An exposed arginine, able both to pair with acids and to pack along its aliphatic stem, marks a largely helical site on the DRBM domain-containing protein of Fibularhizoctonia psychrophila. The binder is a nanobody, and all structures and binding effects here are computed, not measured.

Target: MSTFRIQLNNYIQDIYRVNDAVTYTQKQIGNVWKVKCYIKDNLYGEATSPTVAEAKENAAEQALIAHRAGKL

Starting nanobody: QVKLEESGGGLVQAGRSLRLSCAASEHTFSSPVMGWFRQAPGKERESVAVISSRLGLTSYADSVKGRFTISRDNAKKTLYLQMNSLKPEDTAVYYCAAMGPLSGRFDSWGQGTQVTVSS

Structure prediction before any mutation:
Amino acid sequence: MSTFRIQLNNYIQDIYRVNDAVTYTQKQIGNVWKVKCYIKDNLYGEATSPTVAEAKENAAEQALIAHRAGKL
Amino acid sequence: QVKLEESGGGLVQAGRSLRLSCAASEHTFSSPVMGWFRQAPGKERESVAVISSRLGLTSYADSVKGRFTISRDNAKKTLYLQMNSLKPEDTAVYYCAAMGPLSGRFDSWGQGTQVTVSS
């Protein structure tokens, strides 16, 4: 089973041919985690969840859809 | 075995509506992203609408925003495209597609269904 984090990474690697084009930041805010997903330093996804793993997955899913739509 | 089967195409007058359906196998329906693409005669295939499997996030081509709606029925494992306010420019073969689990590319495709919009 493939995660959205993996799907996004493979998709972006095919396009830009660089390592580490997809990066994440995370910050705990009370009982939840806020994760932001960047593609080549531009914000493409953002999510909040009780766990870092879920927030990262949600942010990656958002970024995948946004980037395939041609947003920067 | 990947299975995607489109239906609901046909001839329709401009300004009218049409709904396309895509029946998918359980494996294919669990793909991370599914979508509708179209190809008009003499043109490259283009993305029309995509939807993510987990959160249901959507994206649309500018030419169809506000007129077309993509949706999923998880119980029926079916993808839909509601096409309102159809224009002759929407005439094309419409394809249902699913993203490969590891590739990040749409690598599973239906046979296509013809939509023809007359003025």

Numbering is sequential along each chain, rather than by an antibody scheme, and all mutations are in the binder. Initially, its CDR1 rests on the target's Phe4, Gln7, Leu64 and Ile65, CDR2 surrounds target Glu61, and CDR3 reaches target Gln7, Asn10, Asp14 and Arg68. The starting sequence serves as the first working design.

## Positions 99 and 105

With Met99Tyr + Arg105Asn in CDR3, predicted binding is much weaker. Met99 had packed against target Leu64 and Arg68, while Arg105 paired with target Asp14. The variant has no reliable pose; a bulky ring or the lost charge could be responsible.

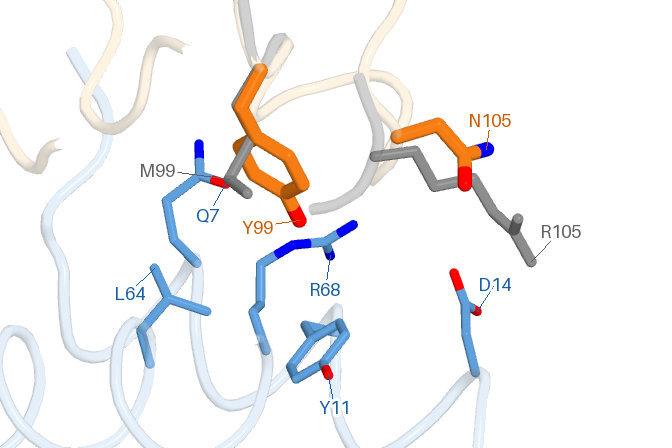
Met99Tyr + Arg105Asn overlaid on the earlier pose near target Asp14, Leu64 and Arg68, with old side chains gray, new ones orange and target residues blue. Here and below, any dashes link polar atoms that lie close in one sampled model; the text goes by what most predictions agree on, which may be fewer bonds.

## Positions 54 and 103

Arg54Leu + Ser103Leu comes out far behind in the prediction, without a dependable pose. Leucine cannot reproduce the salt bridge from CDR2's Arg54 to target Glu61, or its hydrogen bond to target Asn58. Ser103 only grazed target Asn10, but its replacement may also matter.

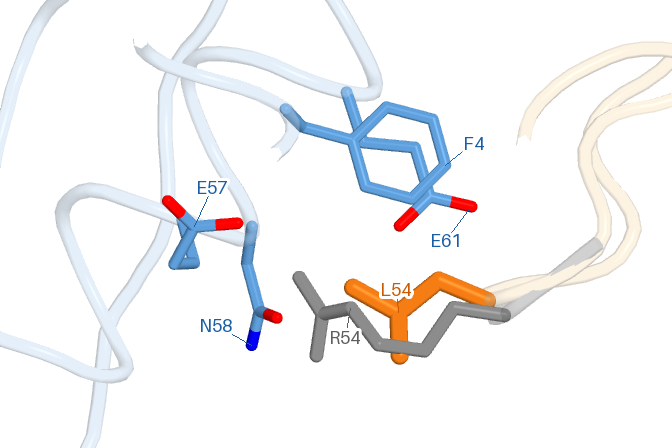
Arg54Leu overlaid on the earlier pose beside target Phe4, Glu57, Asn58 and Glu61.

## Positions 57 and 104

Predicted affinity falls sharply with Leu57Gly + Gly104Asp, and placement becomes uncertain. Glycine removes the side chain that covered target Glu61, Gln62 and Ile65. Aspartate may crowd a position whose backbone bonded to target Gln7 and Arg68.

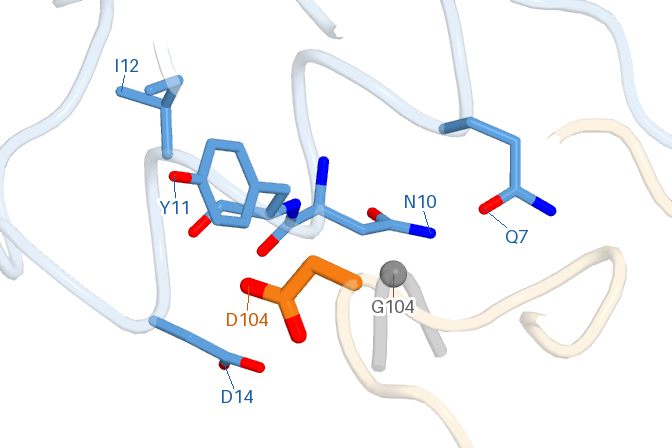
Gly104Asp overlaid on the earlier pose near target Gln7, Tyr11 and Asp14.

## Positions 54 and 57

For Arg54Ser + Leu57Phe, predicted binding is greatly reduced. Serine gives up arginine's charge and reach, while a rigid ring may fit poorly against target Ile65. No trustworthy pose emerges to separate these possibilities.

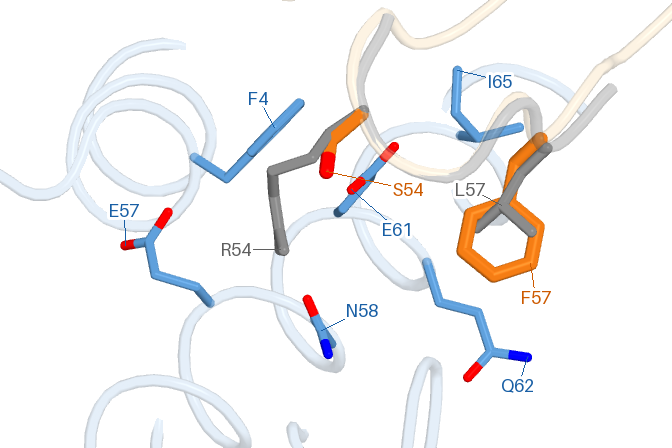
Arg54Ser + Leu57Phe near target Asn58, Glu61, Gln62 and Ile65.

## Positions 52 and 57

Ser52Asp + Leu57Trp leaves predicted binding far weaker and the pose unresolved. Ser52 hydrogen-bonded to target Glu61, which aspartate would probably repel. Tryptophan also demands much more room than leucine.

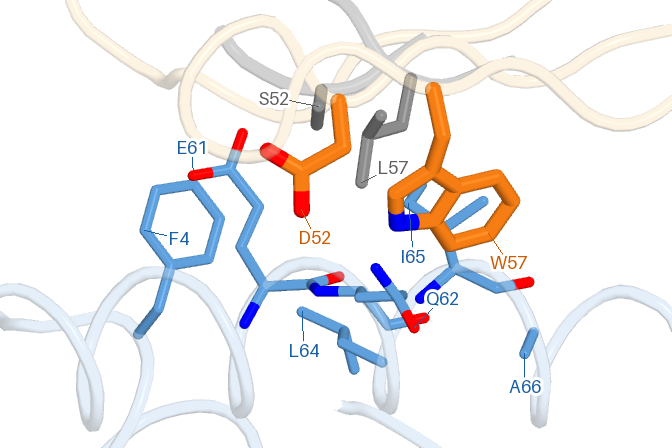
Ser52Asp + Leu57Trp overlaid on the earlier pose near target Glu61 and Ile65.

## Positions 57 and 59

Leu57Arg + Ser59Tyr falls well behind in the prediction, with no settled pose. Arginine brings charge to leucine's contact with target Ile65, and tyrosine adds bulk where serine skimmed target Ile65 and Ala69. Either could disturb this nonpolar patch.

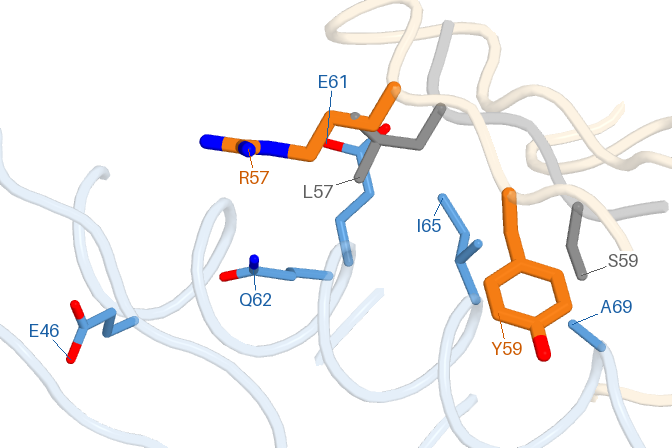
Leu57Arg + Ser59Tyr near target Gln62, Ile65 and Ala69.

## Positions 54 and 99

With Arg54Gly + Met99Glu, predicted affinity rises, and this variant becomes the working design. Glu99 trades methionine's contact with target Leu64 for a salt bridge to Arg68 and a hydrogen bond to Gln7. Gly54 keeps only the backbone bond to target Glu61, so arginine's side-chain contacts are dispensable in this combination. Binder Ser47 and Ser59 now pack on target Leu72 and Ala69 respectively, while Pro101 loses its bond to target Gln7. The new charge pairing is a plausible cause, although neither mutation is tested alone.

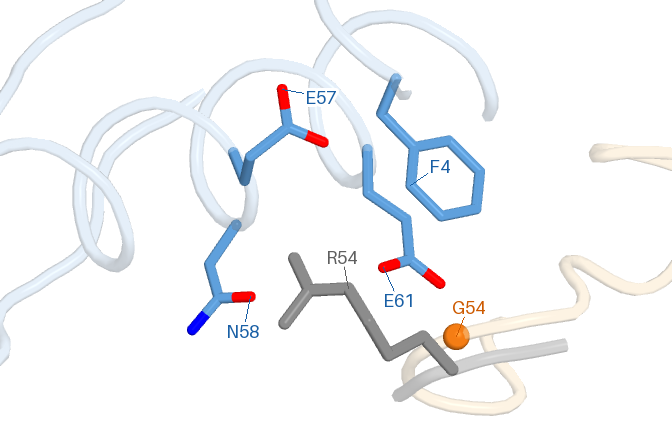
Arg54Gly beside target Phe4, Glu57, Asn58 and Glu61.

## Positions 52 and 101

Predicted binding is much reduced by Ser52Asp + Pro101Ala, and no credible pose remains. Aspartate again puts an acid beside target Glu61. Pro101 lay only lightly against target Gln7 and Asn10, but its ring may brace CDR3.

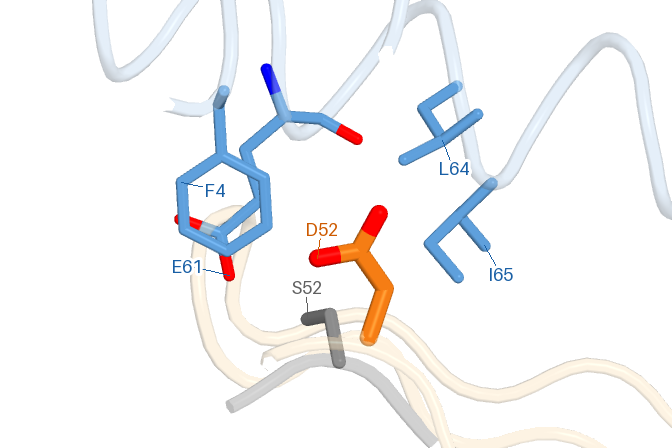
Ser52Asp overlaid on the earlier pose near target Phe4, Glu61 and Ile65.

## Positions 57 and 100

Leu57Met + Gly100Tyr gives weaker predicted binding. Methionine retains packing on target Gln62 and Ile65 but not Glu61. Tyr100 reaches target Met1 and forfeits glycine's backbone bond to Gln7. Binder Leu102 gains packing on target Gln7, Tyr11 and Leu64, apparently too little to compensate as Glu99 loses its Gln7 bond and Val33 and Ser59 lose packing.

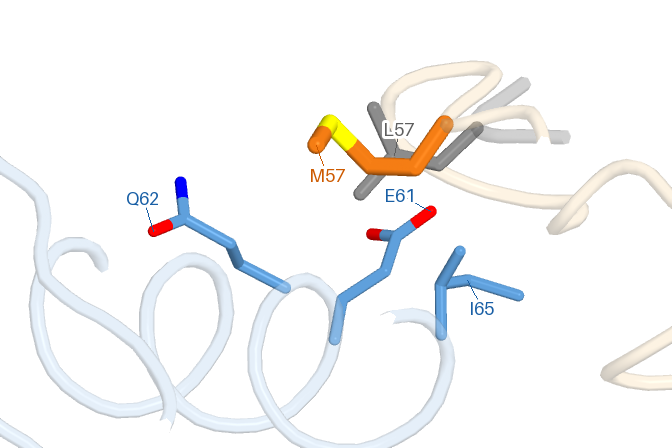
Leu57Met beside target Glu61, Gln62 and Ile65.

## Positions 50 and 103

Val50Ile + Ser103Thr comes out ahead in the prediction and is carried forward as the working design. In CDR2, valine hardly reached target Ile65, whereas the longer isoleucine packs against both Ile65 and Arg68. Thr103 remains in loose contact with target Asn10, Tyr11 and Asp14. Better filling at position 50 is the likelier explanation, though it is not isolated.

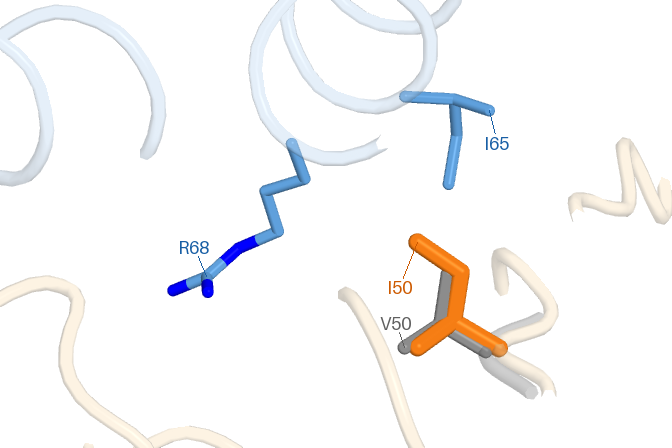
Val50Ile beside target Ile65 and Arg68.

## Positions 55 and 99

Predicted affinity drops steeply with Leu55Gly + Glu99Leu, which cannot be placed reliably. Glycine removes packing against target Asn58 and Glu61, and leucine can supply neither of glutamate's polar links to target Gln7 and Arg68.

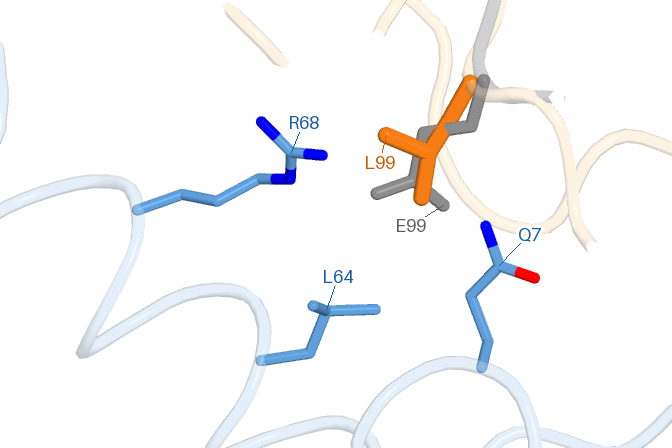
Glu99Leu overlaid on the earlier pose near target Gln7, Leu64 and Arg68.

## Positions 102 and 103

For Leu102Asn + Thr103His, predicted binding is reduced. Both CDR3 positions remain marginal contacts near target Asn10, and binder Ser52 loses packing on target Phe4. These small differences do not clearly explain the result.

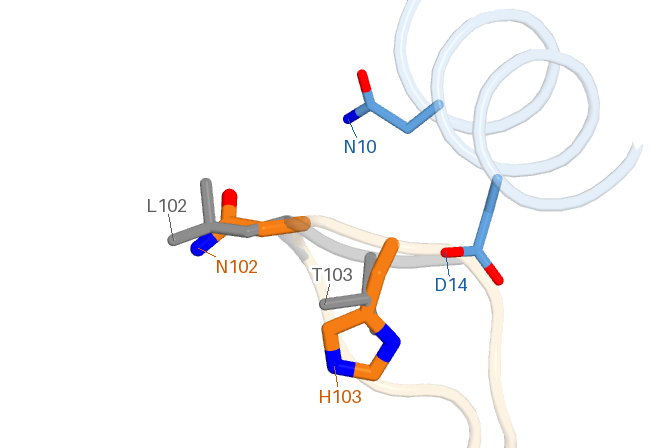
Leu102Asn + Thr103His near target Asn10 and Asp14.

## Positions 104 and 105

Gly104Leu + Arg105His finishes far behind in the prediction. Leu104 keeps the backbone bond to target Arg68 and adds packing on Asn10, Tyr11 and Asp14. However, the shorter, mostly neutral histidine loses the Asp14 salt bridge, and binder Glu99 disengages from target Gln7. The added packing seems a poor exchange for those polar contacts.

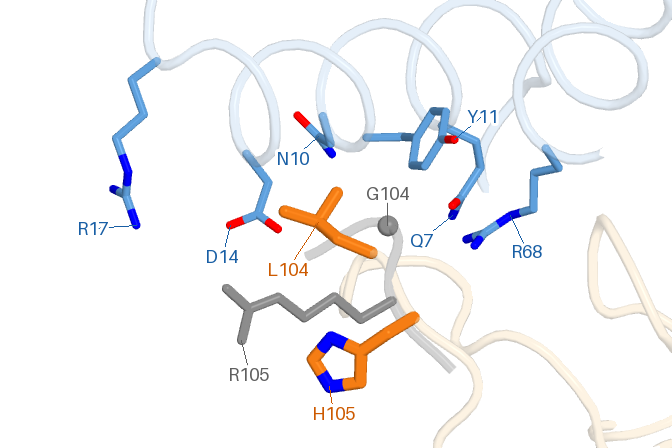
Gly104Leu + Arg105His near target Asn10, Tyr11, Asp14 and Arg68.

## Positions 52 and 102

With Ser52Arg + Leu102Ile, predicted binding is far weaker and the pose indeterminate. Arginine could complement target Glu61, but probably overfills serine's space among Phe4, Glu61 and Ile65. Leu102 only brushed target Asn10, leaving isoleucine's role unclear.

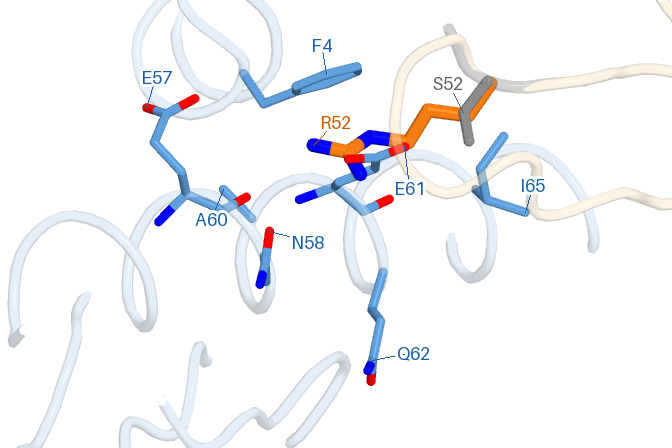
Ser52Arg overlaid on the earlier pose near target Phe4, Glu61 and Ile65.

## Positions 32 and 105

Pro32Leu + Arg105Lys causes a large fall in predicted affinity, with no convincing pose. Leucine may disrupt the compact fit of CDR1's proline against target Phe4 and Gln7. Lysine preserves the charge facing target Asp14, but lacks arginine's broad hydrogen-bonding group.

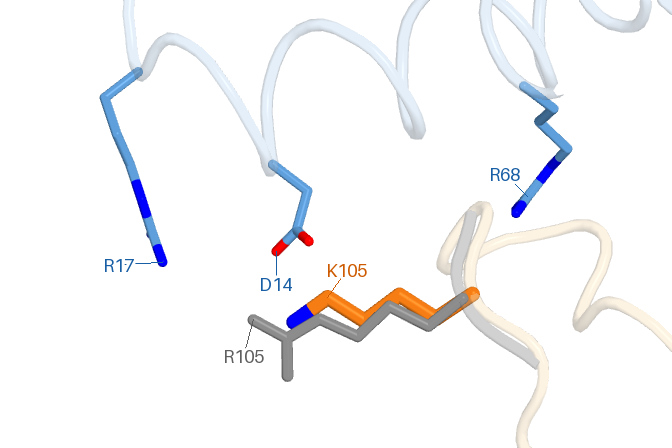
Arg105Lys overlaid on the earlier pose near target Asp14, Arg17 and Arg68.

## Revisiting positions 99 and 105

Predicted binding is greatly reduced with Glu99Asp + Arg105Thr. Aspartate still pairs with target Arg68 but no longer engages Gln7, presumably because it is shorter. Threonine abandons the salt bridge to target Asp14. Keeping the Arg68 pairing is thus insufficient here.

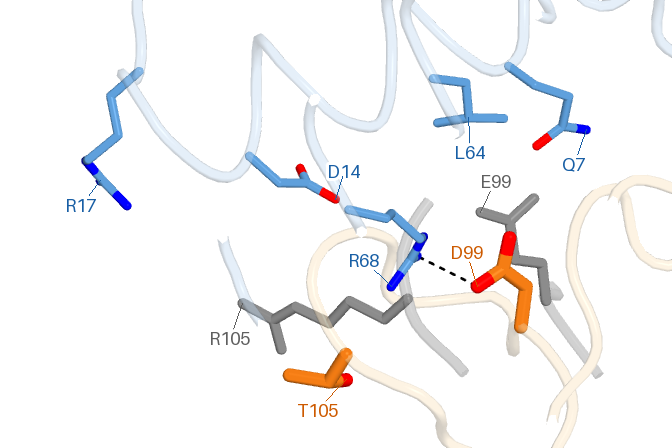
Glu99Asp + Arg105Thr near target Gln7, Asp14 and Arg68.

## Positions 102 and 106

Leu102Met + Phe106Leu makes predicted binding much weaker. Met102 gains a backbone bond to target Asn10, but Leu106 scarcely reaches target Arg68, where phenylalanine had packed. An aromatic face suits arginine's flat, charged end, so losing the ring may outweigh the new bond.

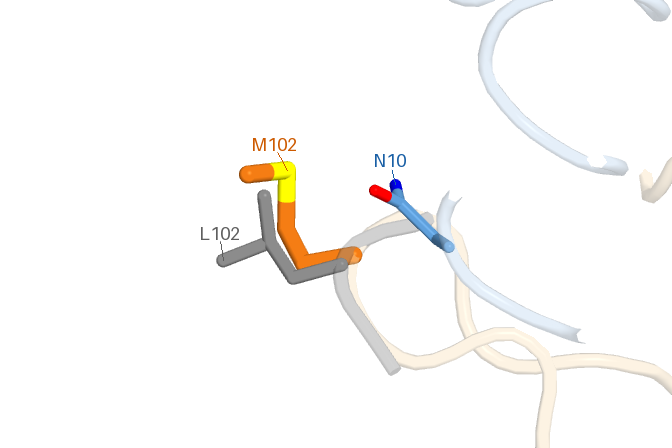
Leu102Met beside target Asn10.

## Positions 50 and 56

Predicted affinity falls markedly with Ile50Val + Gly56Ser. Valine gives up packing on target Ile65 and Arg68, consistent with a benefit from isoleucine. Position 56 stays at the fringe of target Glu61, although serine might strain a CDR2 turn that relies on glycine.

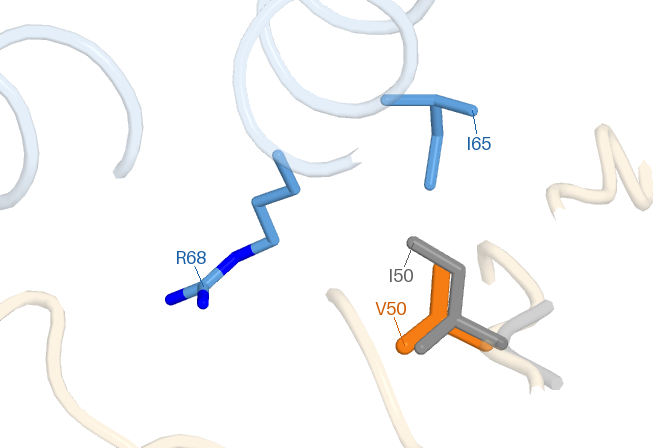
Ile50Val beside target Ile65 and Arg68.

## What the target favors

The best design carries Val50Ile + Arg54Gly + Met99Glu + Ser103Thr. Its predicted binding is much stronger than the starting nanobody's, and its interface is modelled with moderate confidence.

Final nanobody: QVKLEESGGGLVQAGRSLRLSCAASEHTFSSPVMGWFRQAPGKERESVAIISSGLGLTSYADSVKGRFTISRDNAKKTLYLQMNSLKPEDTAVYYCAAEGPLTGRFDSWGQGTQVTVSS

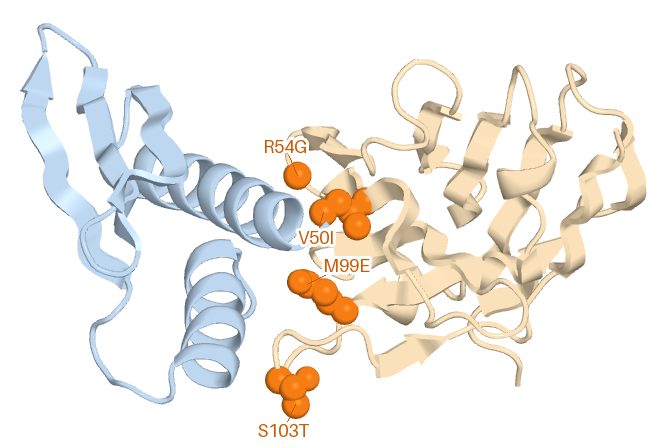
The final complex, with the target pale blue, the binder pale orange and side chains that differ from the start as orange spheres.

Because mutations come in pairs, preferences at individual positions remain inferences. In CDR3, the predictions favor glutamate at 99, long enough to link target Arg68 and Gln7, arginine at 105 opposite target Asp14, and an aromatic ring at 106 against Arg68. Glycines at 100 and 104 supply backbone bonds without bulk.

Around target Ile65, they favor medium-sized aliphatic side chains: Val33, Ile50 and Leu57 on the binder. Target Glu61 is best met by a small hydrogen-bond donor at 52, the backbone of Gly54 and Leu55, and packing from that leucine. Binder Pro32 covers target Phe4 and Gln7.

The predictions discourage acidic or large residues at 52, aromatic or charged ones at 57, replacing the glycines at 56, 100 and 104, and trading the polar links of 99 and 105 for extra packing.